A nanobody against a carrier domain-containing protein from Lentisphaerota

Target sequence: MENPTADQVKAWLLEEISAITGTDAKLIDPSHSLSQNGISSMGFVELLIGISREFKIELLNSELSASDVASIDAFAAKIARTGS

Starting nanobody sequence: QVQLVESGGGSVQAGGSLRLSCAASGNTSIIDVYGWFRQGPGKEREGVASIITSNGFAYYTDSVKGRFTISQDNAKNTIYLQMNSLKPEDTAMYFCAGLDLSGYLSSSGGYIAYWGRGTQVTVSS

Folding the sequences together gives this model.
């Protein structure tokens, strides 16, 4: 997906987090952090791989901060900014 | 090939601290992420902390956030896990892992994991 919006990225993240954690996507709270929504350190690596494949974005080579993963909303915005 | 050797495990009382070390050797330049994993009695192995080698970004599972710190010393090829405010639920075998993600990133599908033997951490109440 080229030039995704933050809302498009968020929708994709909710489905991926649902698959990783087994939680219904509608029950995932996008205002909470990745870790608060049950993403382990290995789950985070799985997200990085999925983001690279879906959006062609290499977060391994970007600047990441704690604020970028402080909520799913923040992470979606970071990904959308890095993709544009 | 990459070899990983953990050290620093032991027994401590709740509230105590331990520092684990993971000495990496061999072709370490292929490793994209170092991680610490743990497996408690009757539980599945879980990832607790990871660090991206290229940018130093650290990620933590929620149960250890604020108490554990992962770090790397590239000059020594050593990864550390500083564990503070230890709880009995932190009791587990702790494993260091190095992940080569080049297969996933290049569309060949799959990553390669290199594992250490583990070091036991026991936290008594």
């Amino acid at each position: 997906m080229e030039n995704p919006t933050a809302d498009q990225v968020k929708a994709w993240l909710l489905e991926e987090i649902s698959a990783i954690t087994g939680t219904d996507a509608k029950l995932i709270d996008p205002s909470h952090s990745l870790s608060q929504n049950g993403i382990s350190s290995m789950g985070f690596v799985e997200l990085l791989i999925g983001i690279s494949r879906e959006f062609k974005i290499e977060l391994l080579n970007s600047e990441l901060s704690a604020s970028d993963v402080a909520s799913i909303d923040a992470f979606a915005a970071k990904i959308a900014r890095t993709g544009s | 090939q990459v070899q990983l050797v953990e050290s620093g495990g032991g027994s401590v009382q709740a509230g105590g601290s331990l520092r684990l070390s993971c000495a990496a050797s061999g072709n370490t330049s292929i490793i994209d992420v170092y991680g610490w994993f743990r497996q408690g009695p009757g539980k599945e192995r879980e990832g607790v902390a990871s660090i991206i080698t290229s940018n130093g970004f650290a990620y933590y599972t929620d149960s250890v956030k604020g108490r554990f710190t992962i770090s790397q010393d590239n000059a020594k090829n050593t990864i550390y896990l500083q564990m503070n405010s230890l709880k009995p639920e932190d009791t587990a075998m702790y494993f260091c892992a190095g992940l080569d993600l080049s297969g996933y990133l290049s569309s060949s599908g799959g990553y390669i994991a290199y594992w250490g033997r583990g070091t036991q951490v026991t936290v008594s109440s």

Numbering runs sequentially along each chain, not by an antibody scheme. The site spans target residues S33 to V69, where hydrophobic M42, F44, V45, I49 and L60 lie among serines and the charged R53 and E58. The nanobody meets it with CDR2, CDR3 and part of its framework.

All structures and binding effects here are computed estimates that only experiments could confirm. Each variant edits the incumbent, the best binder so far, and replaces it only if predicted to be better.

Here's the takeaway for N55D+Y111S: predicted binding deteriorates sharply. In the starting binder, N55 of CDR2 hydrogen-bonds to the backbone of target L60 and S62, while Y111 of CDR3 rests against target M42. Aspartate cannot donate a hydrogen bond, and serine offers little hydrophobic surface. The variant has no reliable placement, so its contacts are unknown.

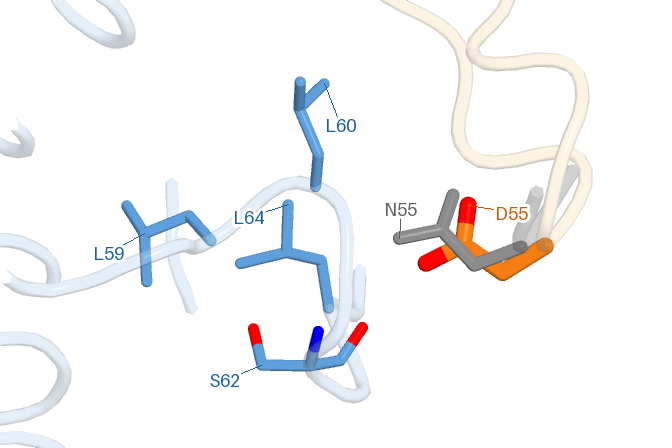
N55D overlaid on the earlier pose near target L60 and S62, with the old side chain gray, the new one orange and target residues blue. Here and below, any dashes link polar atoms that lie close in one sampled model; the text counts only contacts that most of the models share.

Once I52R+S54N is in the sequence, expected affinity is far lower. Both CDR2 residues engage target L60, I52 by nonpolar contact and S54 through a backbone hydrogen bond. No dependable pose emerges; a charged arginine may be a poor neighbor for that leucine.

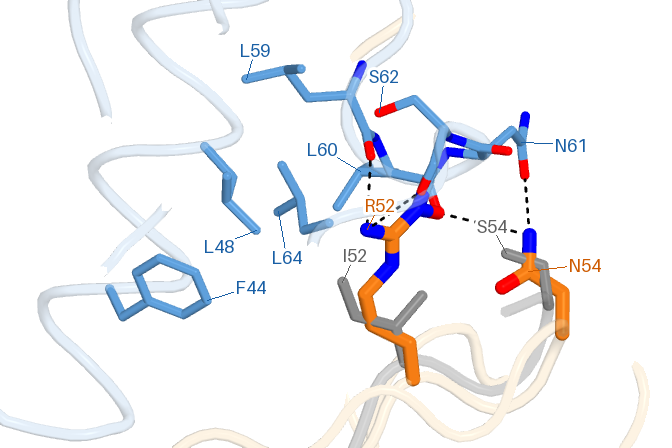
I52R+S54N near target L60, N61 and S62.

L101W+Y104V leaves the nanobody a much weaker predicted binder. In CDR3, L101 lies against target V45, while Y104 touches target I49 and R53 and bonds to R53 through its backbone. Tryptophan could crowd this helix, but the variant's position is too uncertain to tell.

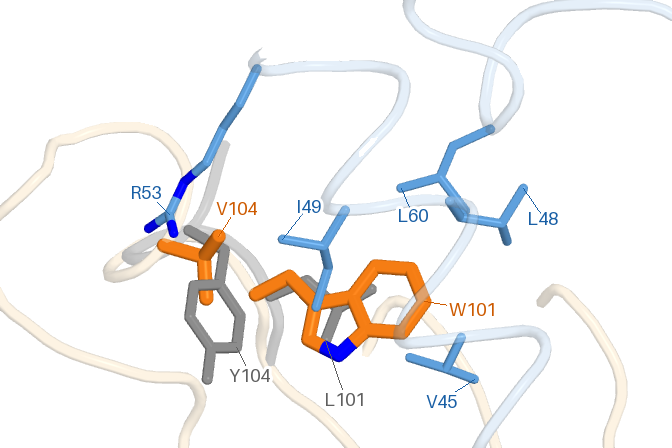
L101W+Y104V overlaid on the earlier pose near target V45, I49 and R53.

The takeaway for L105K+Y111M is that predicted binding improves. Binder K105 keeps the leucine's contact with target L60 and also reaches E58, plausibly suiting a spot where nonpolar surface meets an acid. Flexible M111 preserves the contact with target M42. Binder D32 now touches target L60, although binder N55 loses its bond to that residue. Both edits enter the incumbent, with their separate contributions unknown.

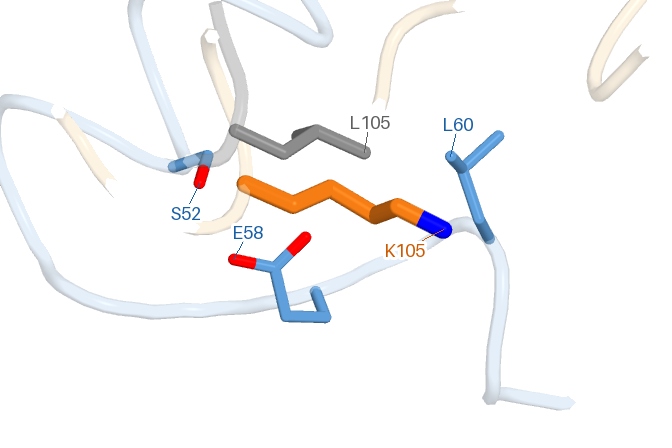
L105K beside target S52, E58 and L60.

With D32P+F57A in place, expected affinity is much lower. Binder F57 lies against target F44, L64, S65 and V69, a largely hydrophobic patch that alanine is too small to cover. Proline may also distort CDR1, where D32 meets target L60. The complex cannot be placed with confidence.

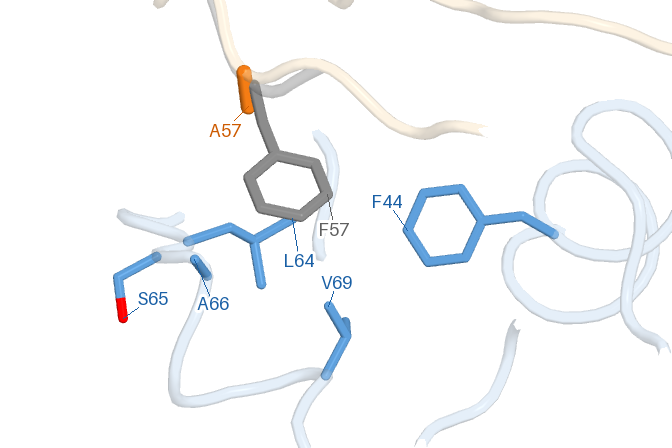
F57A overlaid on the earlier pose near target F44, L64 and V69.

S50V+K105L makes for a far weaker predicted binder. In CDR2, V50 presses against target S41 and V45 where serine made only glancing contact, but the backbone bond from binder A49 to target S41 disappears. The restored L105 merely grazes target E58 and L60. Added bulk beside that backbone bond may cost more than it gains.

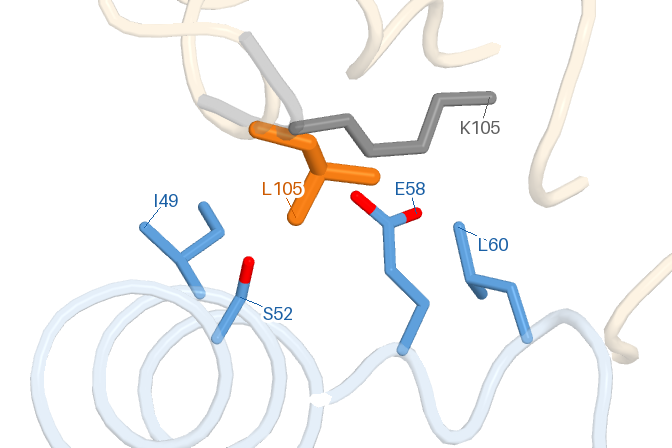
K105L near target S52, E58 and L60.

For S54R+A113V, the takeaway is improved predicted binding. Binder R54 gives up the serine's bond to the backbone of target L60 and only brushes L60 and N61. Position 113 in CDR3 has no lasting target contact before or after, and binder G47 loses its bond to target S41. These contacts do not explain the gain, but both edits join the incumbent.

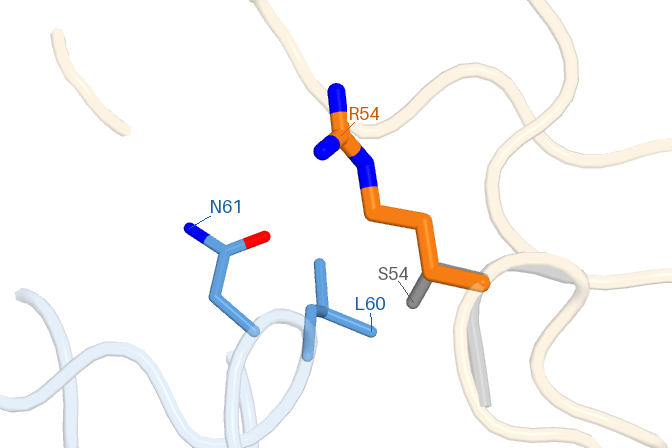
S54R beside target L60 and N61.

Once F57W+G110N is in, modelled affinity is far lower. Binder W57 still meets target F44, L64 and V69 and adds a bond to the L64 backbone, but loses S65. Position 110 in CDR3 stays clear of the target. Binder T61, L101 and Y104 each lose an interaction, suggesting that the larger ring or the loss of a flexible glycine shifts the fit.

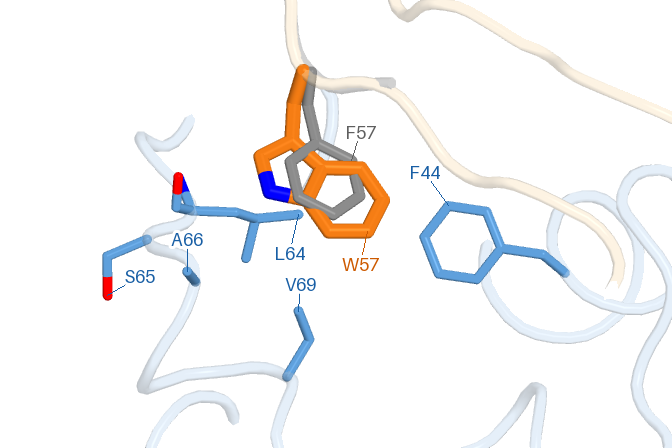
F57W against target F44, L64 and V69.

L99Y+K105G leaves a much weaker predicted binder, in a different pose. CDR3 position 99 abandons target V45, and its tyrosine instead touches target L60 and bonds to its backbone. Binder G105 has no side chain to reach target E58. A new hydrogen bond says little when the whole arrangement moves.

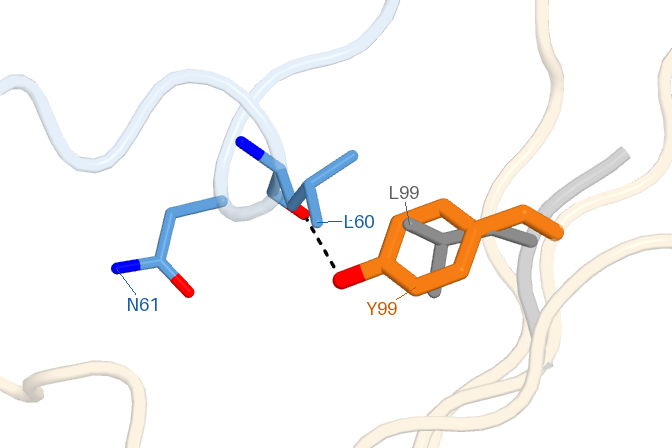
L99Y near target L60 and N61, with the old binder overlaid on the new pose.

Here's the takeaway for N55F+Y104W: predicted binding deteriorates greatly. Binder F55 cannot make the asparagine's bond to the backbone of target S62 and finds no lasting contact. Binder W104 stays against target I49 and S52 but loses the tyrosine's bonds to R53 and E58. The new rings apparently give nothing back for these polar interactions.

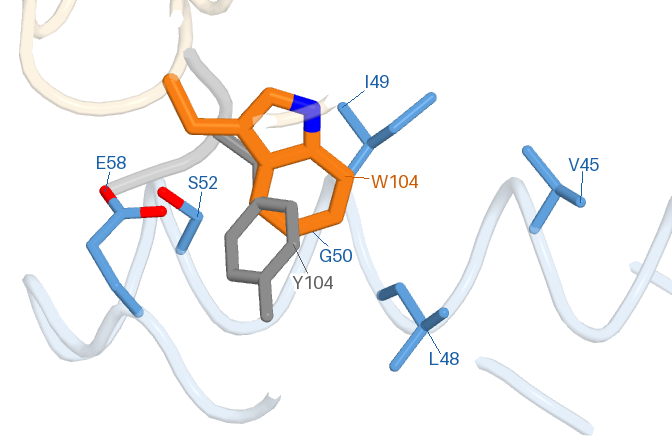
Y104W near target I49, S52 and E58, with the old binder overlaid on the new pose.

With V33A+L99Q in the sequence, expected affinity is far lower. In CDR1, alanine loses the valine's light touch on target V45 and L60. Binder Q99 still meets target V45, but brings a polar amide to a nonpolar surface. Thinner hydrophobic cover of V45 is a plausible cause.

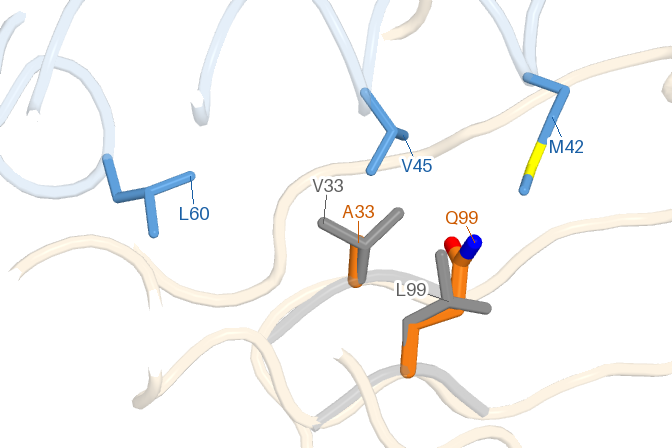
L99Q+V33A near target M42, V45 and L60.

I52F+Y59D leaves the nanobody a far weaker predicted binder, with no trustworthy pose. In CDR2, Y59 spreads across target L34, S35, I39, S40, S41 and F44 and bonds to the backbone of S35 and I39. Short, charged aspartate is unlikely to replace that, and binder F52 may also crowd target L60.

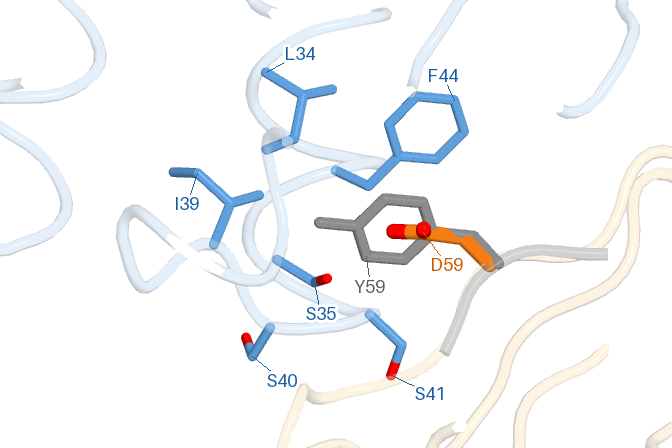
Y59D overlaid on the earlier pose near target S35, I39 and F44.

The takeaway for F57I+Y59H is a steep decline in predicted binding. Both binder rings flanking target F44 change: isoleucine lacks a flat face, and histidine falls short of tyrosine's reach. Either could matter, and the placement is too doubtful to separate them.

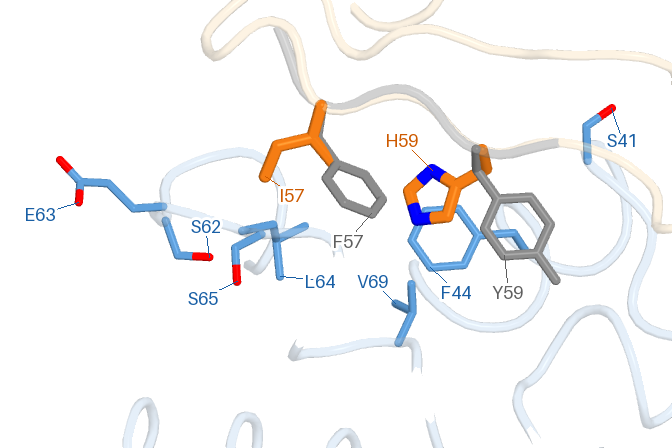
Y59H+F57I overlaid on the earlier pose near target S41, F44 and L64.

Once V33W+Y59F is introduced, expected affinity is much lower. Binder F59 keeps the ring contacts but, lacking a hydroxyl, loses the bonds to target S35 and I39. Binder W33 reaches target S41 and V45, while binder V48 and A49 lose their backbone bonds to S41. The hydroxyl probably matters, though tryptophan's bulk could share the blame.

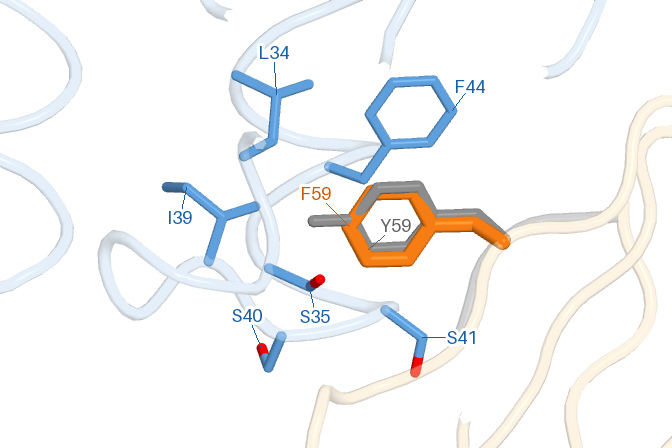
Y59F among target L34, S35, I39 and F44.

V33G+F57L gives a far weaker predicted binder that settles into no clear pose. Glycine removes the side chain near target V45 and L60. Leucine remains hydrophobic but may not reproduce the binder ring's fit between target F44 and V69.

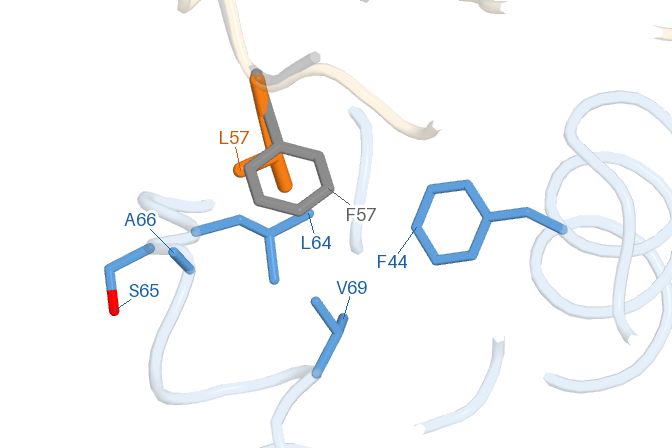
F57L overlaid on the earlier pose near target F44, L64 and V69.

For S50T+Y104D, the takeaway is that predicted binding holds about steady. Binder T50 sits more firmly against target S41. Binder D104 loses all the tyrosine's lasting contacts, but binder L101 and M111 now reach target I49, perhaps compensating. The tyrosine seems dispensable, though the incumbent stays.

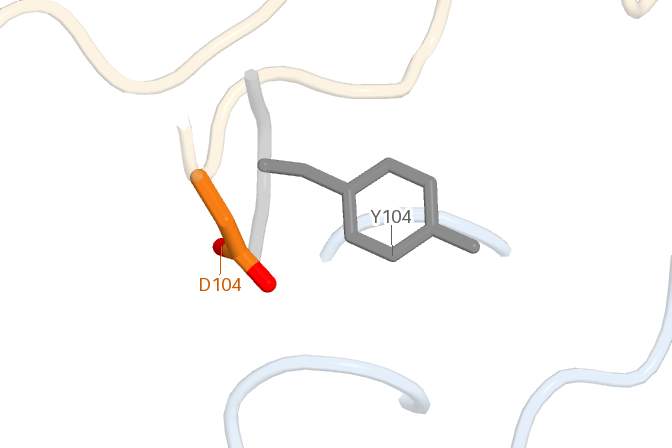
Y104D with the old binder overlaid on the new pose and no target residue close enough to draw.

With V33I+N55D in place, expected affinity is essentially unchanged, and neither edit is kept. Binder I33 makes fuller contact with target V45 and L60, while binder D55 loses the bond to target S62. Gain and loss may cancel. Since N55D is tolerated here, Y111S becomes the likelier culprit in the first variant, although the background differs.

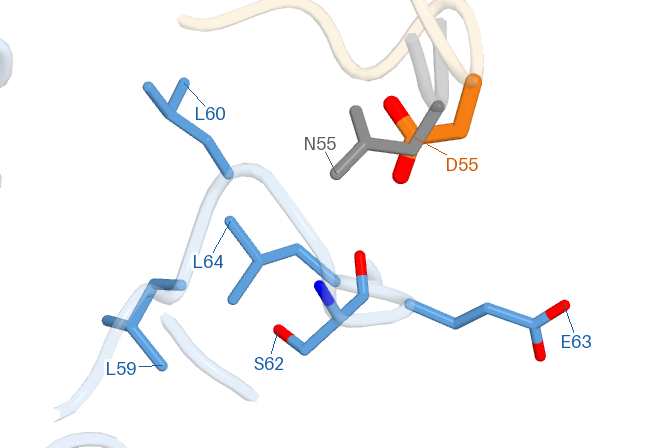
N55D near target S62, E63 and L64.

Y104A+G110R leaves the nanobody a stronger predicted binder. Binder A104 loses target S52 and E58 but keeps I49 and the backbone bond to R53. Binder L101 gains target I49, and the backbone of binder S106 bonds to target R53. A small residue may let CDR3 settle closer, though R110, with no lasting target contact, could help indirectly. Both edits pass into the incumbent.

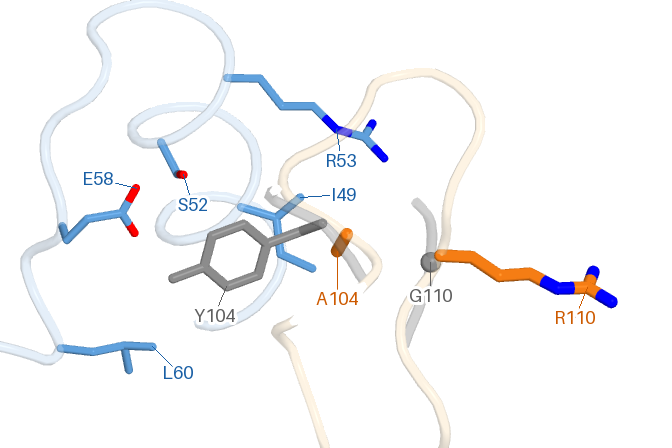
Y104A+G110R near target I49, R53 and E58.

Here's the takeaway for N55M+Y59W: predicted binding deteriorates markedly. Binder M55 trades its bond to target S62 for contact with S62 and L64. Binder W59 reaches target V69 and bonds to the backbone of I39 and S40, but no longer S35. Binder A49 loses its bond to target S41, and binder D62 its close contact with target S35. A new salt bridge from binder K105 to target E58 apparently cannot offset these losses.

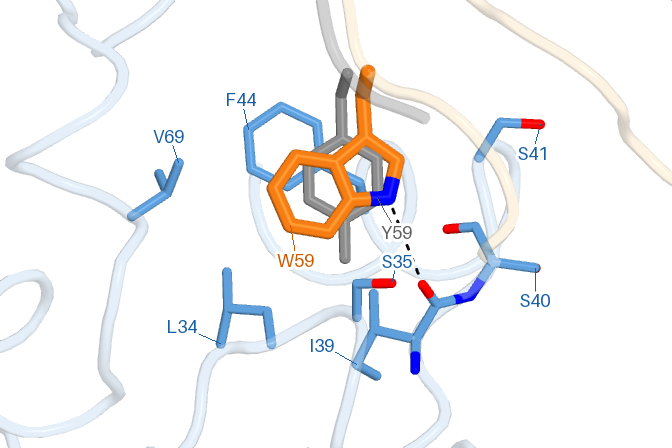
Y59W among target S35, I39, F44 and V69.

The best design therefore carries S54R+Y104A+L105K+G110R+Y111M+A113V. It is predicted to bind far better than the start, with a confidently modelled interface in which binder R54 hydrogen-bonds to target N61.

Final sequence: QVQLVESGGGSVQAGGSLRLSCAASGNTSIIDVYGWFRQGPGKEREGVASIITRNGFAYYTDSVKGRFTISQDNAKNTIYLQMNSLKPEDTAMYFCAGLDLSGAKSSSGRMIVYWGRGTQVTVSS

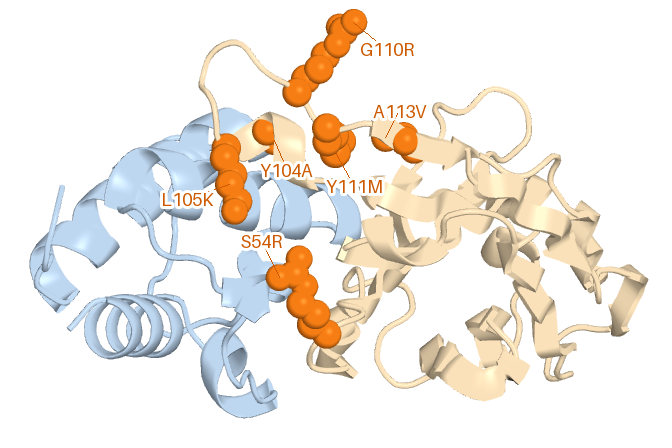
The final complex, with the target pale blue, the binder pale orange and side chains that differ from the start as orange spheres.

What does this target want? The predictions favor binder F57 against the target's F44 patch and binder Y59 with its hydroxyl at the backbone of target S35 and I39. Every variant replacing either fares much worse, though always with a second edit. The framework should keep its hydrogen bonds to target S41 through binder V48, A49 and T61.

The predictions also favor moderately sized hydrophobic residues in the binder: I52 against target L60, L99 and L101 against target V45, and M111 against target M42. Toward the edge, they favor a small residue at binder position 104, with CDR3 backbone bonds to target R53, and lysine at 105 near target E58. They disfavor adding bulky rings, stripping hydrophobic cover from target V45, and gaining a local contact at the expense of the surrounding hydrogen bonds.